Interviewer: What is the target, and where does the binder sit?

Designer: It is an HPt domain-containing protein from Lunatimonas, possibly just one domain of it. The binder, a nanobody, covers a mostly helical site that mixes hydrophobic, polar and acidic side chains. All structures and binding effects here come from computation, not measurement.

Interviewer: Both chains are numbered sequentially, with no antibody scheme.

The target is: MDKPDRHEKIYDLINLEEISGGSNEFIEQMILLFLDQAENTMKGMKQALDTGNIREIRNLAHQLKPSVDNIRVEELGKTIRQVEDLAENRPNSSDLPHQVSLAMEQLAELVGQLKRDFSSLL

The starting nanobody is: QVQLQESGGGVVGPGGSLRLACAFSGRTSSIELRAWFRQTPGEERDFVAAIHLKYGKISYGDFVEGRFTITRDNAKNTVNLQMNFLKPEDTADYYCAAYSNRSEGFFADYWGQGTQVTVSS

Predicted structure:
């Protein structure tokens, strides 16, 4: 029995398993791609908040959405949709900075779980 | 944009060998992963092989069983698939694919047109 699931995972790999034909090595390739994307997104959102670059906040949220959906991270998926909507439709709302900070926190937790679960790749 | 073109497909007997090539052109500097997939009519695409250009990791689908080797040629900007000990079940259209550093949703950003491999008894 490989690693028993004693921790609450916030992600699910069933869609990646289908795409990969069940290849664990290909799933690992996809995780490496996602980790780069996720870290760039957190850095980019921080910088965009600091400079008031609302368009970049919207673009980063939009770009991350399909990957988060595919690994089924429900709460982050909800948060990044709210970020995208606020950035597009209510850019001056005080809710926007709060939702961006929440997205960054949730993404950092996901990255932490993935790095721990796939530590042999790093 | 990136363009991909496969070549090297054909007809071979069981136990034979073929070498597929995928030529990449255009703005290729953002490409991080190059892969091969295959598809028979009416079925989903199956993962065959991949090579990660940044980390150097090479991966194969389970059905490959050591029979295929993926390599890259930086001078020709190609990724090649050497296929040995071919079986009738390897008959399929073979596609190369590329993932960029901005890939979304774990899907390849670019696909080639495919090259047919037929293994006939």
């Amino acid at each position: 029995m490989d690693k028993p699931d004693r921790h609450e995972k916030i992600y699910d790999l069933i869609n990646l398993e289908e795409i990969s034909g069940g290849s664990n090595e290909f799933i690992e390739q996809m995780i490496l791609l996602f980790l780069d994307q996720a870290e760039n997104t957190m850095k980019g959102m921080k910088q965009a908040l600091d400079t008031g670059n609302i368009r970049e906040i919207r673009n980063l949220a939009h770009q991350l959405k399909p990957s988060v959906d595919n690994i089924r991270v429900e709460e982050l998926g909800k948060t990044i949709r709210q970020v995208e909507d606020l950035a597009e439709n209510r850019p001056n709302s005080s809710d926007l900075p709060h939702q961006v900070s929440l997205a960054m926190e949730q993404l950092a937790e996901l990255v932490g779980q993935l790095k721990r679960d796939f530590s042999s790749l790093l | 944009q990136v363009q991909l073109q496969e070549s090297g497909g054909g007809v071979v007997g069981p136990g034979g060998s073929l070498r597929l090539a995928c030529a990449f052109s255009g703005r290729t500097s953002s490409i991080e992963l190059r892969a091969w997939f295959r598809q028979t009519p009416g079925e989903e695409r199956d993962f065959v092989a991949a090579i990660h250009l940044k980390y150097g990791k090479i991966s194969y689908g389970d059905f490959v069983e050591g029979r295929f080797t993926i390599t890259r040629d930086n001078a020709k900007n190609t990724v090649n698939l050497q296929m040995n000990f071919l079986k009738p079940e390897d008959t399929a259209d073979y596609y190369c694919a590329a993932y960029s550093n901005r890939s979304e949703g774990f899907f390849a950003d670019y696909w080639g047109q495919g090259t047919q491999v037929t293994v006939s008894s």

We compare each mutant with the best design so far, the reference. What comes of Asn101 to Leu with Arg102 to Ser, in CDR3?

Designer: Predicted binding is stronger, and this mutant becomes the reference. Neither old residue holds a steady contact. Leu101 rests against target Asp36 and makes a backbone hydrogen bond to Gln37, while Ser102 grazes target Gln37 and Gln63. The loop may be better anchored, though neither substitution can take sole credit.

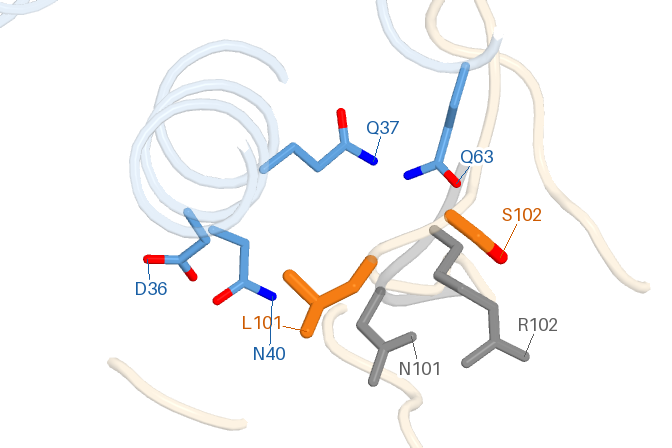
Asn101 to Leu and Arg102 to Ser, with old side chains gray, new ones orange, and target Asp36, Gln37, Asn40 and Gln63 blue. Each close-up shows one of several predicted models, with close polar atoms joined by dashes; the text follows the consensus of the predictions, so the two can differ.

Interviewer: What about His52 to Glu with Ser59 to Gln, in CDR2?

Designer: The pair is predicted to be very harmful, and no reliable pose emerges. In the reference, His52 touches target Leu32, and Ser59 hydrogen-bonds to target Glu25 and Gln29. Glutamate may be repelled by this acidic surface, and glutamine may be too long for serine's place.

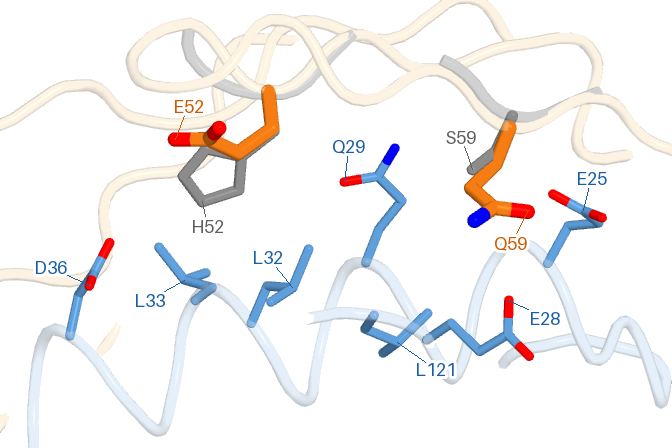
His52 to Glu and Ser59 to Gln, overlaid on the reference pose near target Glu25, Gln29, Leu32 and Asp36.

Interviewer: And Tyr55 to Arg in CDR2, with Tyr99 to Trp in CDR3?

Designer: Together they are predicted to be helpful, and both join the reference. Arg55 keeps tyrosine's contact with target Leu32 and replaces its hydrogen bond to Asp36 with a salt bridge. Trp99 retains target Met30 and Leu33 and also reaches Phe26. Charge pairing, broader hydrophobic cover or both could account for the gain.

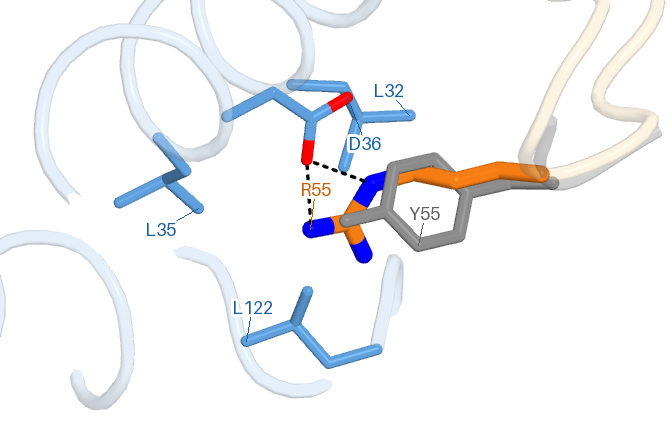
Tyr55 to Arg, beside target Leu32, Leu35 and Asp36.

Interviewer: How does His52 to Thr with Phe106 to Lys fare?

Designer: Predicted binding is far weaker, with no dependable pose. Phe106, in CDR3, normally nestles among target Leu16, Met30, Phe34 and Ile71, where burying a charge is probably costly. His52, which now hydrogen-bonds to target Asp36, is removed too.

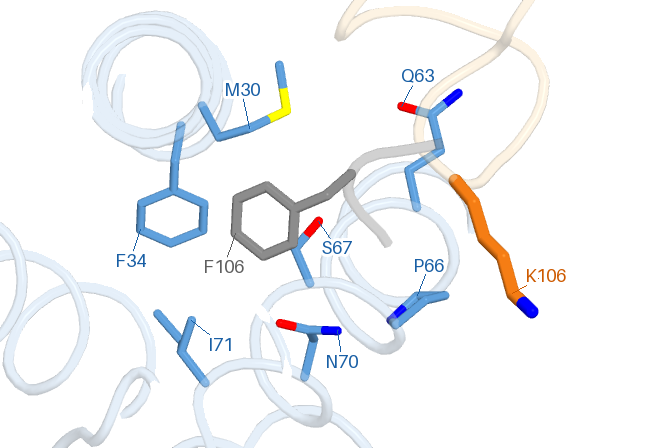
Phe106 to Lys, overlaid on the reference pose near target Met30, Phe34 and Ile71.

Interviewer: Take Glu32 to Pro in CDR1, with Ser102 to Ile.

Designer: That is predicted to be very harmful. Pro32 only brushes target Leu33, which glutamate lies against, and Ile102 meets target Gln63 as serine does. Binder Ser100 and Leu101 lose their backbone hydrogen bonds to target Gln37, suggesting that one or both substitutions disturb CDR3.

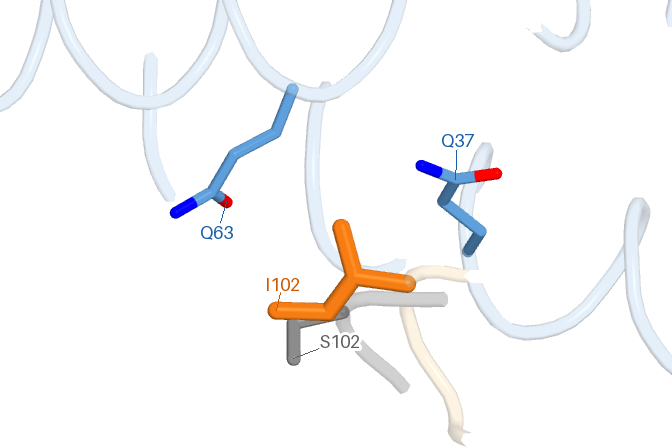
Ser102 to Ile, with target Gln37 and Gln63.

Interviewer: What of Ser59 to Leu with Trp99 to Ile?

Designer: Much weaker binding is predicted, and the pose is uncertain. Leucine cannot supply serine's side-chain hydrogen bonds, and isoleucine presumably covers less of target Phe26, Met30 and Leu33 than tryptophan. Either could be responsible.

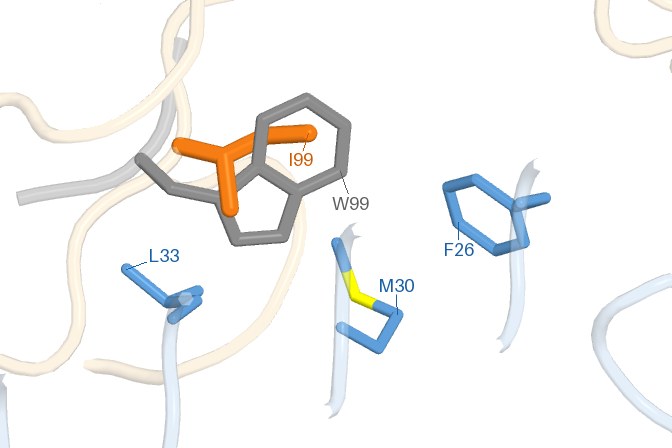
Trp99 to Ile, overlaid on the reference pose by target Phe26, Met30 and Leu33.

Interviewer: And Ile58 to Asn in CDR2, with Phe106 to His?

Designer: These are predicted to be very harmful. Binder position 58 has little contact either way. His106, however, leaves phenylalanine's hydrophobic pocket and hydrogen-bonds to target Glu56 and Gln63. The vacated pocket seems the likelier cause, although the pair does not isolate it.

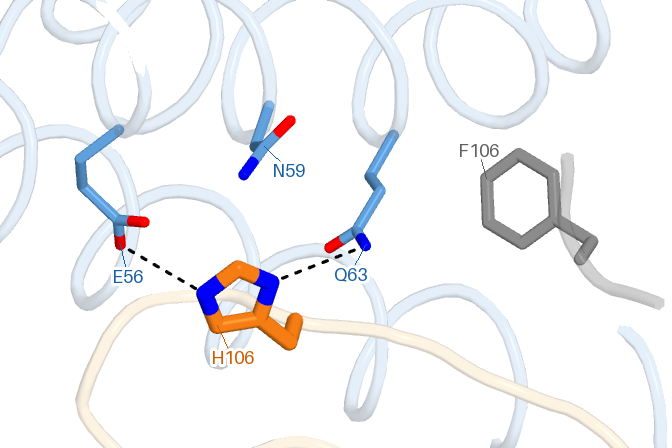
Phe106 to His near target Glu56, Asn59 and Gln63, with the old binder overlaid on the new pose.

Interviewer: What happens with Gly105 to Thr and Phe106 to Tyr?

Designer: Predicted binding is much weaker. Thr105 touches target Met30 in place of glycine's backbone hydrogen bond to Ser67. Tyr106 moves toward target Asn15 and Ile19, and CDR3 loses backbone bonds to target Gln37. The branched threonine or tyrosine's hydroxyl may keep the loop from seating.

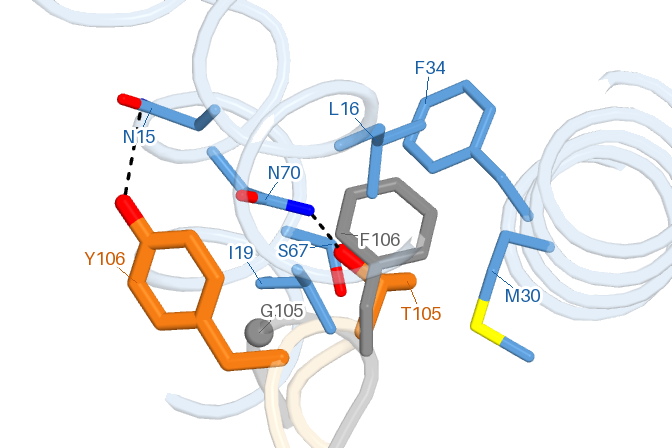
Gly105 to Thr and Phe106 to Tyr, with target Asn15, Ile19, Met30 and Ser67.

Interviewer: And Phe106 to Trp alone?

Designer: It is predicted to be harmful. Tryptophan keeps phenylalanine's neighbours, reaches target Ile31 and hydrogen-bonds to the backbone of target Ser67. These contacts don't explain the loss, though the larger ring may crowd the pocket.

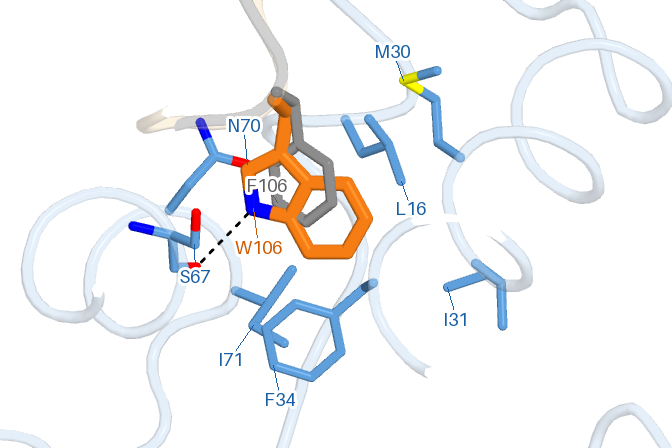
Phe106 to Trp, among target Leu16, Met30, Ile31, Phe34 and Ser67.

Interviewer: What does Glu32 to Arg do?

Designer: It makes predicted binding stronger and is carried into the reference. Glutamate lies against target Leu33, close to the negative charge of Asp36. Arginine only skims both, so the benefit probably comes from more compatible charge. Binder Gly105 also regains a backbone hydrogen bond to target Asn70.

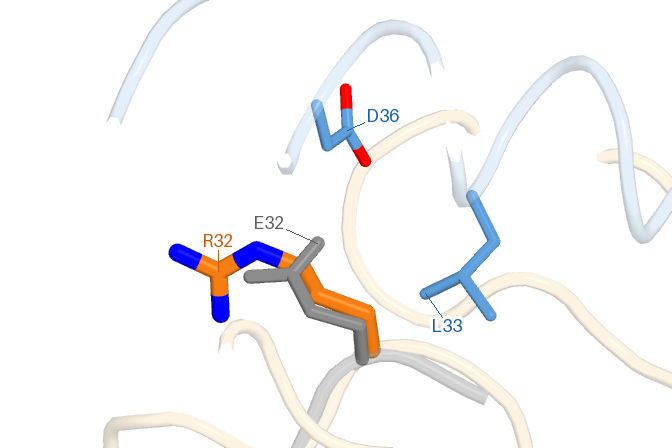
Glu32 to Arg, near target Leu33 and Asp36.

Interviewer: How about Ala50 to Leu in CDR2, with Leu101 to Glu?

Designer: That combination is predicted to be very harmful. Leu50 meets target Gln29 as alanine does, but the pose shifts, and Glu101 loses leucine's hold on target Asp36, Gln37 and Asn40. Repulsion from Asp36 and crowding at binder position 50 are both plausible.

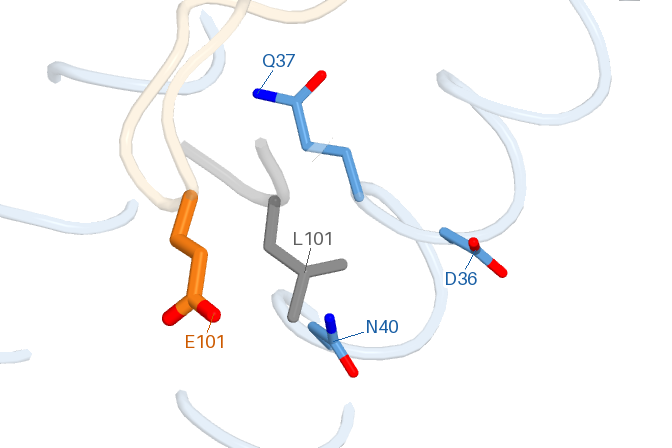
Leu101 to Glu, with target Asp36, Gln37 and Asn40.

Interviewer: And Ala50 to His, with Glu104 to Ser in CDR3?

Designer: Predicted binding is far weaker. His50 reaches beyond target Gln29 to Glu25 and Phe26. Ser104 keeps target Pro66, loses Gln63 and adds a backbone bond to Ser67. The binder shifts, perhaps to accommodate the added ring, and its His52 parts from target Leu32 and Asp36.

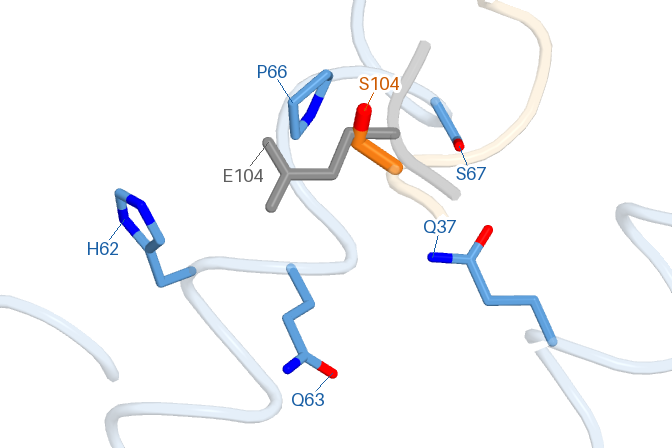
Glu104 to Ser, beside target Gln63, Pro66 and Ser67.

Interviewer: What about Ser103 to Asn, in CDR3?

Designer: It is predicted to be harmless but no real help, so the reference stays. The backbone hydrogen bond to target Gln37 survives, as it needs no particular side chain. Asn103 adds contact with target Leu33, while binder Ser100 loses its own bond to Gln37.

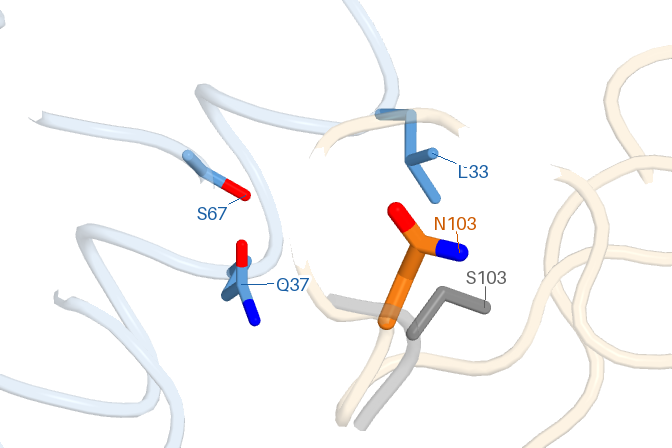
Ser103 to Asn, with target Leu33, Gln37 and Ser67.

Interviewer: Consider Ala50 to Phe with Arg55 to Trp.

Designer: Here predicted binding is weaker. Phe50 extends to target Phe26 and Met30, but binder Trp99 loses Phe26, as if the rings compete. Trp55 contacts target Leu32 and Leu122 while giving up the salt bridge to Asp36. Binder Arg32 takes up that bridge, apparently without fully compensating.

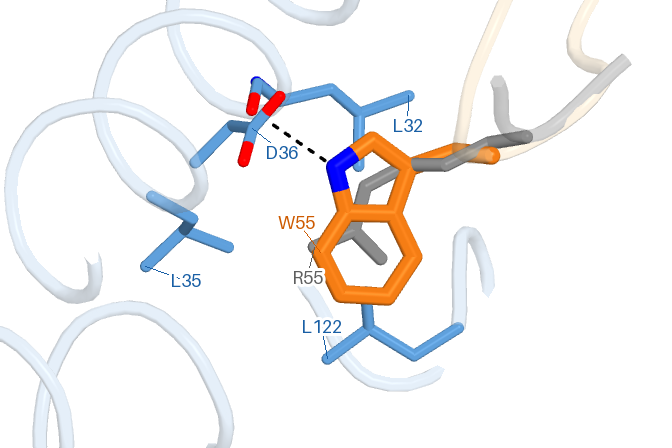
Arg55 to Trp, near target Leu32, Asp36 and Leu122.

Interviewer: And Lys57 to Arg in CDR2, with Ser103 to Ala?

Designer: Predicted binding is about the same, and neither is kept. Arg57 preserves lysine's salt bridge to target Glu28 and backbone bond to Gln29, while Ala103 still bonds to target Gln37 through the backbone. The chemistry that matters seems conserved.

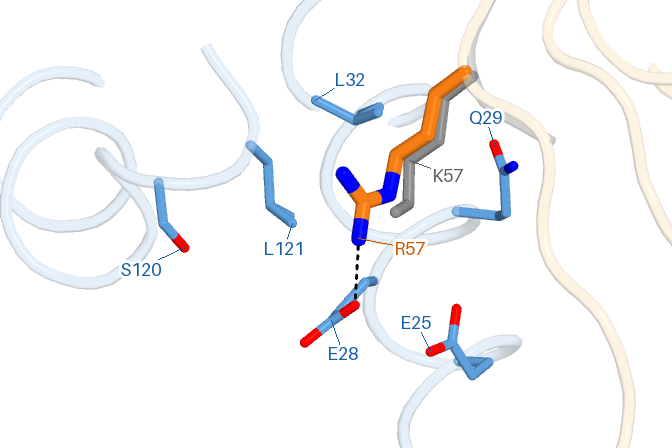
Lys57 to Arg, with target Glu28, Gln29, Leu32 and Leu121.

Interviewer: Which design comes out best overall?

Designer: The one carrying Glu32 to Arg, Tyr55 to Arg, Tyr99 to Trp, Asn101 to Leu and Arg102 to Ser. Its predicted binding is far stronger than the start's, and its interface is modelled with confidence.

Its sequence is: QVQLQESGGGVVGPGGSLRLACAFSGRTSSIRLRAWFRQTPGEERDFVAAIHLKRGKISYGDFVEGRFTITRDNAKNTVNLQMNFLKPEDTADYYCAAWSLSSEGFFADYWGQGTQVTVSS

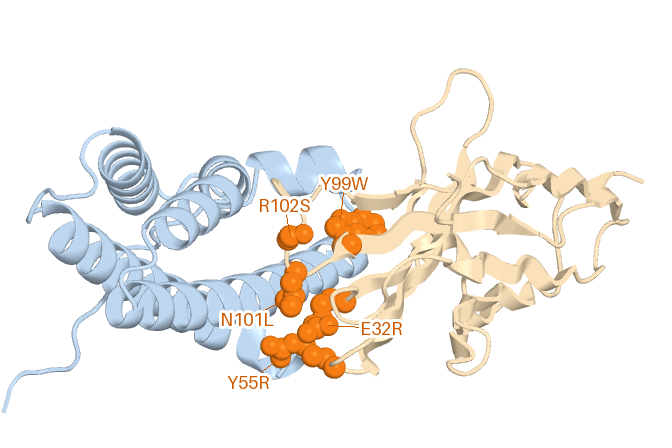
The whole final complex, with the target pale blue, the binder pale orange and side chains that differ from the start as orange spheres.

Interviewer: So what does this target want from a binder?

Designer: The predictions favor an aromatic centre, with binder Phe106 in the pocket lined by target Leu16, Met30, Phe34 and Ile71, and Trp99 across target Phe26, Met30 and Leu33. Beside it they favor positive charge, with arginines at binder positions 32 and 55 near target Asp36, and lysine or arginine at 57 facing target Glu28. Binder Leu101 and its neighbours anchor CDR3 to target Gln37 through backbone bonds, and position 103 accepts serine, asparagine or alanine.

They disfavor acidic residues near target Asp36 and replacing binder Phe106, even with tryptophan. More tentatively, because those substitutions come in pairs, they favor keeping the binder's Ala50 and Gly105 small and preserving the hydrogen bonds of its His52 and Ser59.